# Reading substitutions in a minibinder for a SnoaL-like protein

The target is a SnoaL-like domain-containing protein from Gammaproteobacteria.

Target sequence: MNNQGKQQDFAHVTAVIDKYFEGIHNGDVALLAEIFHPDAWLKVPLQRRNLKQWLADVKERSVPAQLGLPYAYRVLSVEVIHHQAMVKAYCPLFDFIYIDFLGLLKEHGRWRIVNKMYVDVKSAHIENE

Starting binder: GEEALKAAIRRVVKKRGLTPRVSEASIQYIADSFVRVNPEVEDVRDLPDAEAEDRIMTAIKNVMG

Folding the sequences together gives this model.
Amino acid sequence: MNNQGKQQDFAHVTAVIDKYFEGIHNGDVALLAEIFHPDAWLKVPLQRRNLKQWLADVKERSVPAQLGLPYAYRVLSVEVIHHQAMVKAYCPLFDFIYIDFLGLLKEHGRWRIVNKMYVDVKSAHIENE
Amino acid sequence: GEEALKAAIRRVVKKRGLTPRVSEASIQYIADSFVRVNPEVEDVRDLPDAEAEDRIMTAIKNVMG
């Protein structure tokens, strides 16, 4: 029932997500490694990447900031219940629009991302036939 | 092979106007993702063009996420 502790958890989770946006925008693998749990997994249908594999991909790909791409990431929803958090994020990254489903845990006073599921969504009218 | 797959990926990247956002350095990772998701495909050239493009686009989106 401590409203102050609940507000701090929301603020801490939001701060982690702000660092996530900064990390993907700048290709900052060190920052991403700090805010993701070492056992984190990234998932789409038929393919899973562990954190090490994903960070290698991030390291080798183009960097959105260096390409001058817009910083347009947004949090869509944040749910925090005790040591569990679910965040839905809007991530227009490169030429794609992703919705990220981020699972976080609080362990030893620290919130970290343990799960990233994601889907590319498109404007209904961008795809050519 | 691998060379045929990479060539097909480059053609899709060009066709979809994804350069420079999908860099040459990413082509290998996209090829690896394609092989992992499509183990039954021995040669991408054996697929119908539309199917090959769709599977390649899936690999691109998976890697860039």
């Amino acid at each position: 029932m401590n409203n102050q502790g609940k507000q701090q958890d929301f603020a801490h989770v939001t701060a982690v997500i702000d660092k996530y946006f900064e990390g993907i925008h700048n290709g900052d693998v060190a920052l991403l490694a700090e805010i993701f749990h070492p056992d984190a997994w990234l998932k789409v249908p038929l393919q899973r990447r562990n954190l090490k594999q994903w960070l290698a991909d991030v390291k080798e790909r183009s960097v959105p900031a260096q390409l001058g791409l817009p910083y347009a990431y947004r949090v869509l929803s944040v749910e925090v219940i005790h040591h569990q958090a679910m965040v839905k994020a809007y991530c227009p990254l490169f030429d794609f629009i992703y919705i990220d489903f981020l699972g976080l845990l609080k362990e030893h006073g620290r919130w970290r991302i343990v799960n990233k599921m994601y889907v590319d969504v498109k404007s209904a009218h961008i795809e050519n036939e | 092979g691998e060379e045929a797959l990479k060539a097909a990926i480059r053609r899709v990247v060009k066709k979809r106007g994804l350069t420079p956002r999908v860099s040459e350095a990413s082509i290998q990772y996209i090829a690896d993702s394609f092989v992992r998701v499509n183990p039954e495909v021995e040669d991408v050239r054996d697929l119908p063009d539309a199917e090959a493009e769709d599977r390649i686009m899936t690999a691109i989106k998976n890697v860039m996420g």

All structures and binding effects here are computed, not measured.

## Trial 1: L18->T

Problem: The binder's loop residue L18 rests against target D95 and F96. What does a small, polar threonine change?

Solution: Predicted binding holds level. T18 trades that packing for a hydrogen bond to target D95. Only improvements carry forward, so the starting design remains the current lead.

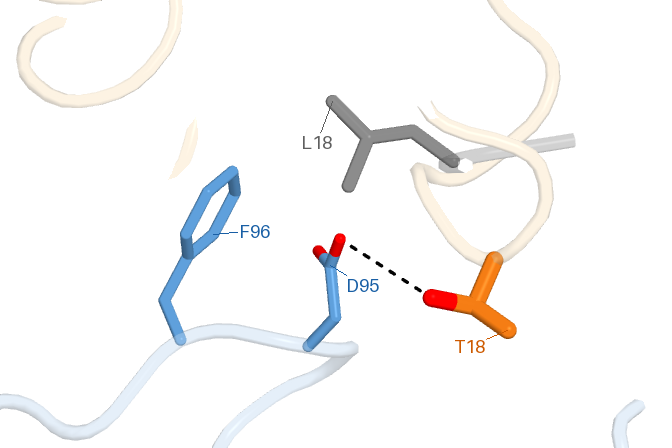
L18->T beside target D95 and F96, with the old side chain gray, the new one orange and target residues blue. Each close-up shows one of several predicted models, with close polar atoms joined by dashes; the discussion ignores those that don't recur across predictions.

## Trial 2: S23->R

Problem: Loop residue S23 only grazes target E60, R61 and S62. How does arginine fare?

Solution: It outperforms serine in silico and enters the current lead. R23 lies against all three and hydrogen-bonds to the E60 backbone, so its reach probably helps.

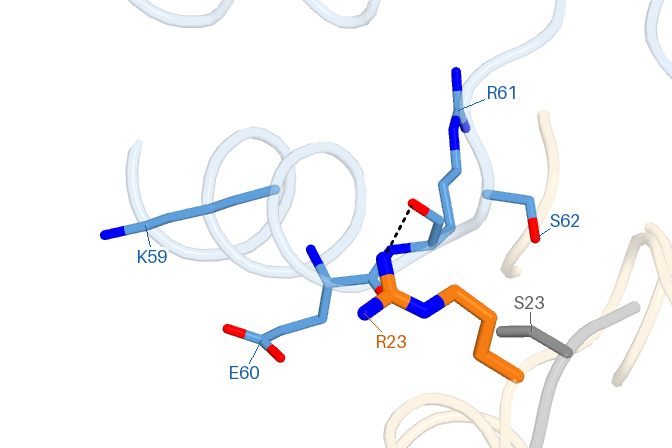
S23->R with target E60, R61 and S62.

## Trial 3: A25->R and M64->V

Problem: A25 in helix 2 touches target E60, while M64 in helix 3 meets target R61, F94 and F96. What if both change?

Solution: The calculation strongly disfavors the pair. R25 forms a salt bridge with target E60; V64 keeps both phenylalanines but packs against target Y98 instead of R61. Branched valine may fit poorly, though either substitution could be responsible.

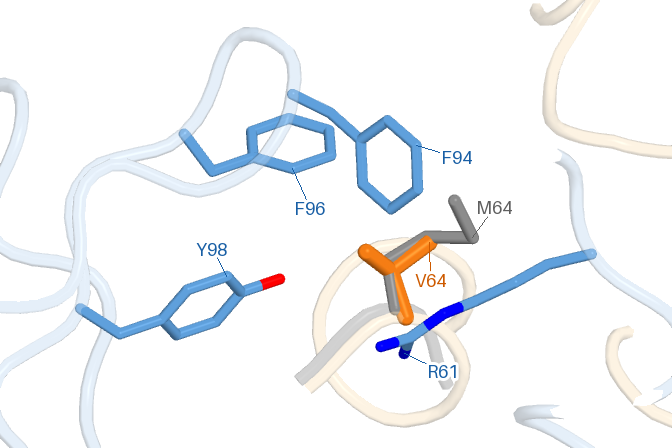
M64->V with target R61, F94, F96 and Y98.

## Trial 4: D54->R

Problem: D54 in helix 3 makes no lasting target contact. Does reversing its charge matter?

Solution: By the model, binding is about as likely. R54 also finds no steady partner, which probably explains the tie.

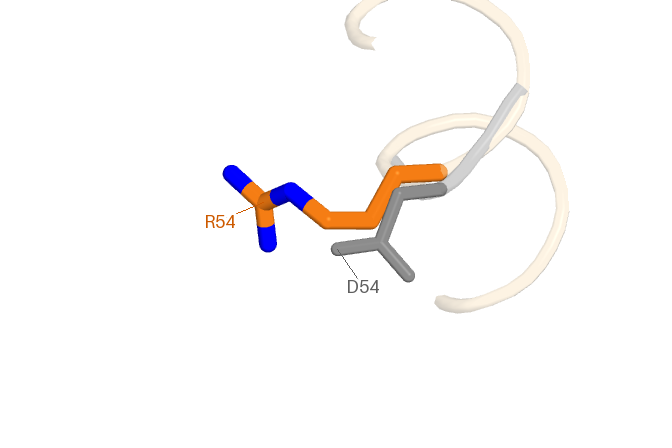
D54->R, with no target residue near enough to draw.

## Trial 5: Y29->M

Problem: Y29 in helix 2 lies against target D57 and E60. What happens with methionine?

Solution: The two perform alike in silico. M29 covers the same residues, suggesting that the ring is dispensable.

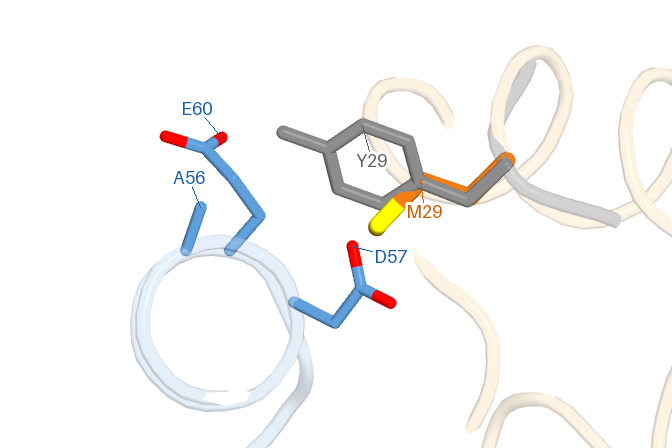
Y29->M with target A56, D57 and E60.

## Trial 6: S33->R

Problem: S33 in helix 2 hydrogen-bonds to target Q47. How does a long, positive side chain do?

Solution: It is predicted to diminish binding. R33 touches Q47 without that bond and approaches target R49, while binder V37 loses target L46. Repulsion and crowding are both plausible.

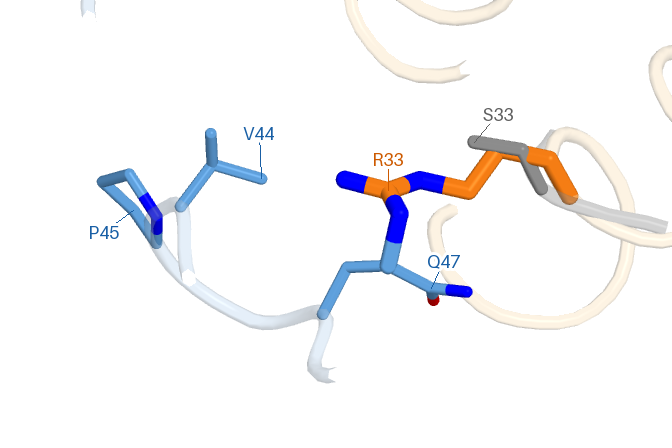
S33->R with target V44, P45 and Q47.

## Trial 7: R21->Y

Problem: Loop residue R21 contacts target S62 and F94 and forms a salt bridge with D95. What does exchanging charge for a ring do?

Solution: The calculation favors it, and Y21 joins R23 in the current lead. The salt bridge goes, but tyrosine additionally reaches target L67 and L69. Covering this hydrophobic patch likely outweighs the loss.

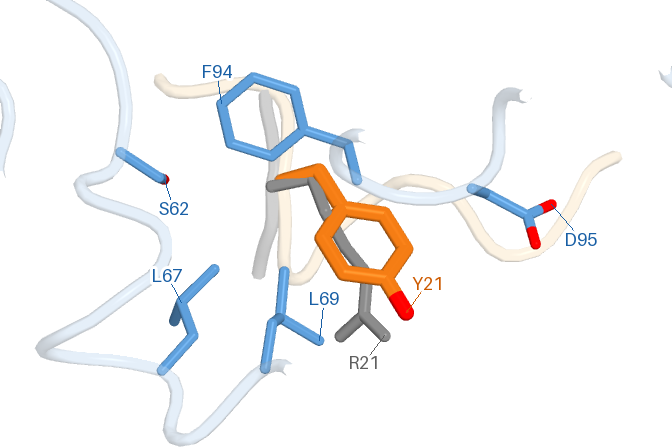
R21->Y with target S62, L67, L69, F94 and D95.

## Trial 8: V37->F

Problem: V37 in helix 2 sits against target L46. Does a larger hydrophobic residue suit this spot?

Solution: The variant underperforms badly in silico. F37 meets target Q47 instead of L46, and binder R36 loses Q47. The ring seems too bulky for valine's place.

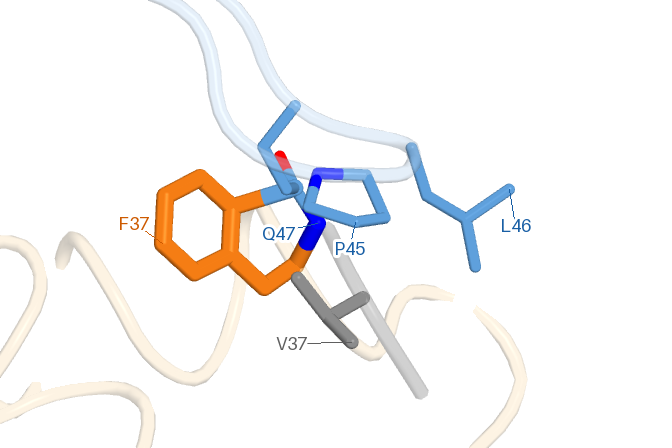
V37->F with target P45, L46 and Q47.

## Trial 9: G65->A

Problem: The terminal G65 makes backbone hydrogen bonds with target R49, W54, R61 and Y98. What does adding a methyl group do?

Solution: Predicted binding hardly moves. A65 loses the R49 bond but nestles against target Y98 and Y118, perhaps an even trade.

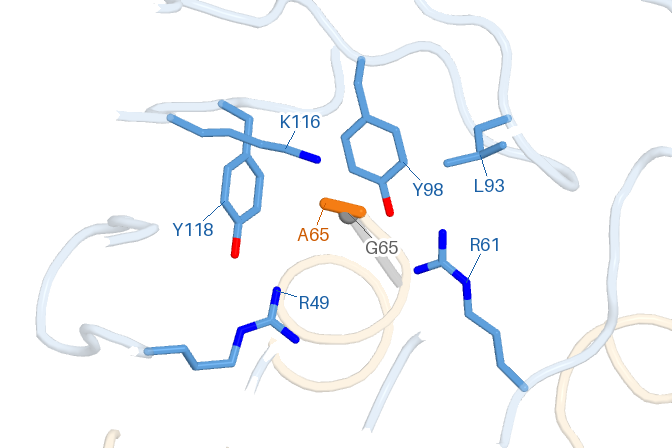
G65->A with target R49, R61, Y98 and Y118.

## Trial 10: Y29->R and K61->A

Problem: Y29 touches target D57 and E60, while K61 in helix 3 contacts target F96 and Y98 and pairs with D120. What if the positive charge moves from 61 to 29?

Solution: The calculation has no clear preference, so neither substitution is kept. R29 forms salt bridges with target D57 and E60, while A61 loses the one to D120. These effects may cancel.

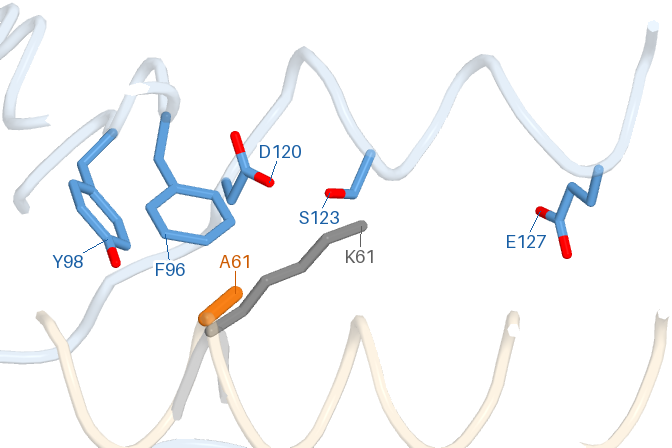
K61->A with target F96, Y98 and D120.

## Trial 11: V37->Q

Problem: V37 makes a nonpolar contact with target L46. Can polar glutamine serve?

Solution: By the model, this variant is far less likely to bind. No reliable pose emerges, so losing the hydrophobic fit is only a possible explanation.

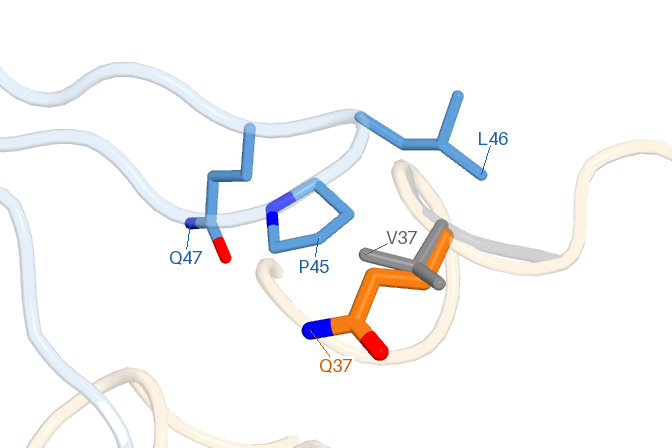
V37->Q laid onto the earlier design's pose, with target P45, L46 and Q47.

## Trial 12: S33->Y and V63->D

Problem: S33 bonds to target Q47, and V63 in helix 3 makes a backbone hydrogen bond with target R49. How do a ring and an acid fare?

Solution: Together they are predicted to diminish binding sharply. Y33 hydrogen-bonds to target R49, but D63 sits near the negative target D57, and binder V37 loses target L46. Repulsion, bulk or both could be responsible.

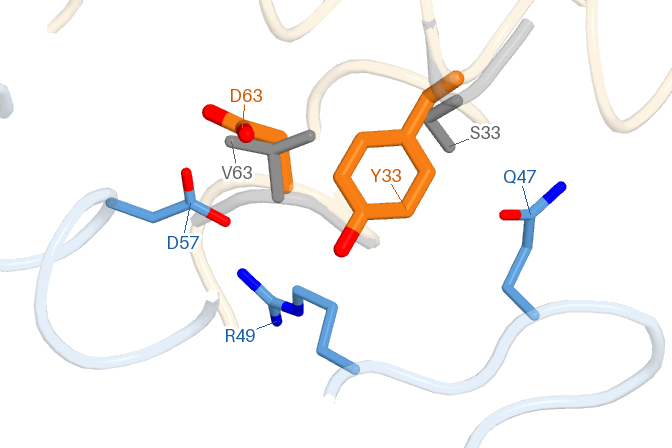
V63->D and S33->Y with target Q47, R49 and D57.

## Trial 13: I60->N

Problem: I60 in helix 3 leans on target F96. What does a similarly sized amide do?

Solution: Asparagine underperforms in silico. N60 still touches F96, but binder L18 no longer does. A polar group is probably a poorer partner for that ring.

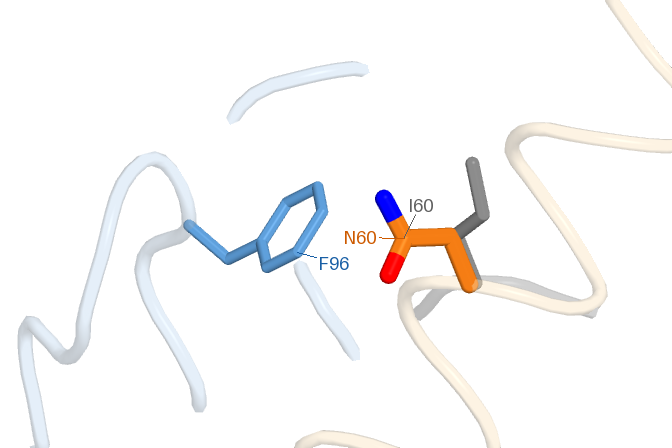
I60->N with target F96.

## Trial 14: S33->A and N62->L

Problem: S33 bonds to target Q47; N62 in helix 3 touches target V44 and makes backbone bonds with R49 and Y118. What if both turn nonpolar?

Solution: The pair is heavily disfavored by the calculation. L62 preserves those contacts, while A33 scarcely reaches Q47, and binder Y21 loses target S62 and L69. The missing hydroxyl may matter, but neither substitution is tested alone.

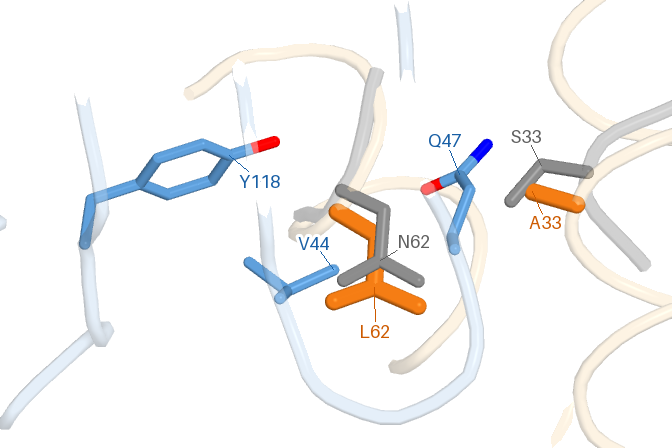
N62->L and S33->A with target V44, Q47 and Y118.

## Trial 15: G65->S

Problem: G65 engages target R49, W54, R61 and Y98 without a side chain. What does serine bring?

Solution: It ties with the current lead in silico. S65 touches target Y98 and Y118 and hydrogen-bonds to K116, possibly offsetting its lost R49 bond.

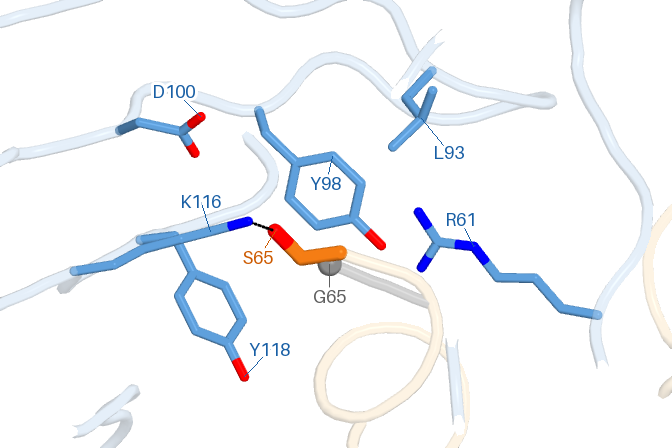
G65->S with target R61, Y98, K116 and Y118.

## Trial 16: Y21->M and Y29->N

Problem: Y21 covers target L67, L69, F94 and D95, and Y29 covers target D57 and E60. What follows from replacing both rings?

Solution: Predicted binding is about unchanged, and both tyrosines stay. M21 loses the two leucines, while N29 hydrogen-bonds to target D57 and E60, which may compensate.

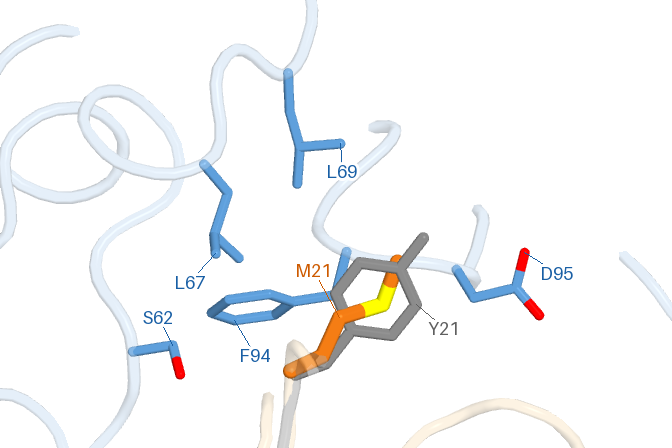
Y21->M with target L67, L69, F94 and D95.

## Trial 17: K61->A

Problem: K61 lies against target F96 and pairs with D120. How does alanine fare on its own?

Solution: Binding becomes much less likely, by the model. A61 keeps target F96 and the backbone bond with Y98 but loses D120 entirely. The salt bridge appears important, and the comparison implies that R29 made up for its loss in trial 10.

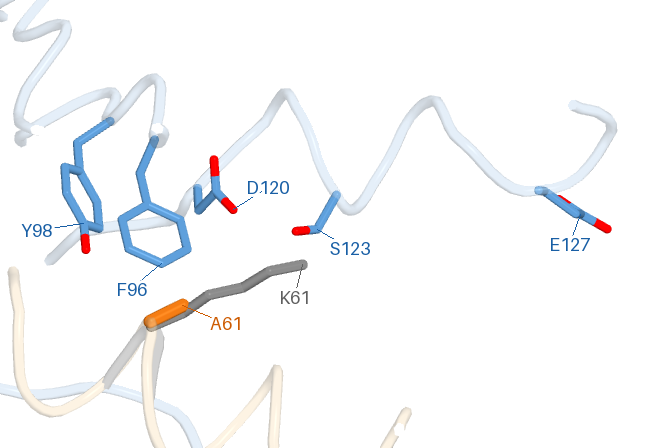
K61->A beside target F96, Y98 and D120.

## Trial 18: S33->F and G65->F

Problem: S33 bonds to target Q47, and G65 to target R49, W54, R61 and Y98. What do two phenylalanines do?

Solution: They greatly underperform in silico. F65 packs widely, including against target L93, Y98 and Y118, and F33 touches Q47, but the hydrogen bonds to Q47, R49 and Y98 disappear. Bulk at either position may unseat the binder.

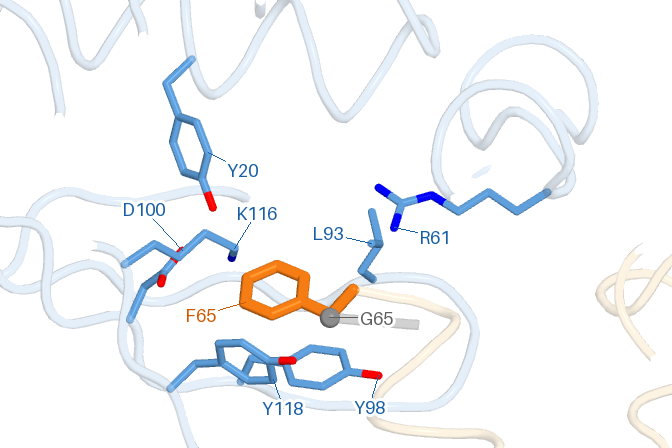
G65->F with target L93, Y98, D100, K116 and Y118.

## Trial 19: R36->E and D54->R

Problem: R36 in helix 2 touches target Q47, while D54 has no steady target partner. What if both charges flip?

Solution: The pair is predicted to boost binding and is kept. E36 still touches Q47 and R54 stays free; binder Y29 gains a hydrogen bond to target E60, and binder M57 loses target F96. These contacts do not clearly explain the gain. Since D54->R alone was neutral in an earlier lead, E36 may contribute more, perhaps by suiting the positive stretch around target R48 and R49.

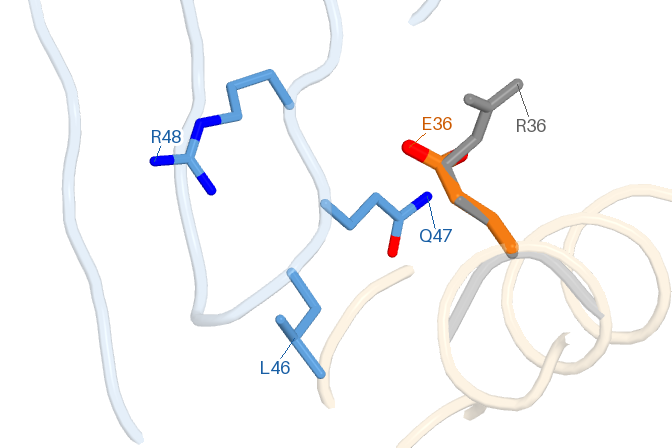
R36->E with target L46, Q47 and R48.

## What this target wants from a binder

The best design in this series carries R21->Y, S23->R, R36->E and D54->R. It far outperforms the start in silico, and its interface is predicted with confidence.

Final binder: GEEALKAAIRRVVKKRGLTPYVREASIQYIADSFVEVNPEVEDVRDLPDAEAERRIMTAIKNVMG

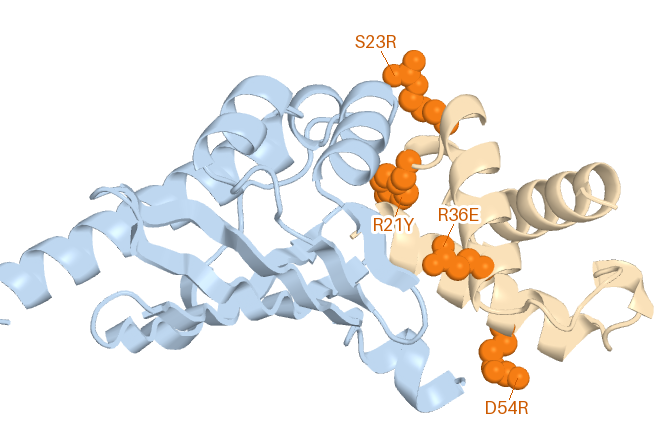
The final complex, with the target pale blue, the binder pale orange and side chains that differ from the start as orange spheres.

In the binder's loop, the predictions favor tyrosine at 21 over target L67, L69 and F94, and a long arginine at 23 along target R61 and S62. In helix 2, they favor a small hydrogen-bonding serine at 33 for target Q47 and a compact valine at 37 for target L46. Position 29 accepts varied side chains facing target D57 and E60, and E36 is favored together with R54.

In helix 3, the predictions favor hydrophobic I60 against target F96 and positive K61 beside target D120. Binder M64 covers target F94 and F96, while binder residues 62 to 65 supply backbone hydrogen bonds, with glycine, alanine or serine all tolerated at 65.

The calculations argue against phenylalanine or glutamine at 37, arginine at 33, asparagine at 60 and uncompensated loss of K61. Other replacements at 33, along with L62, D63, V64 and F65, are disfavored in pairs, so their individual costs remain uncertain.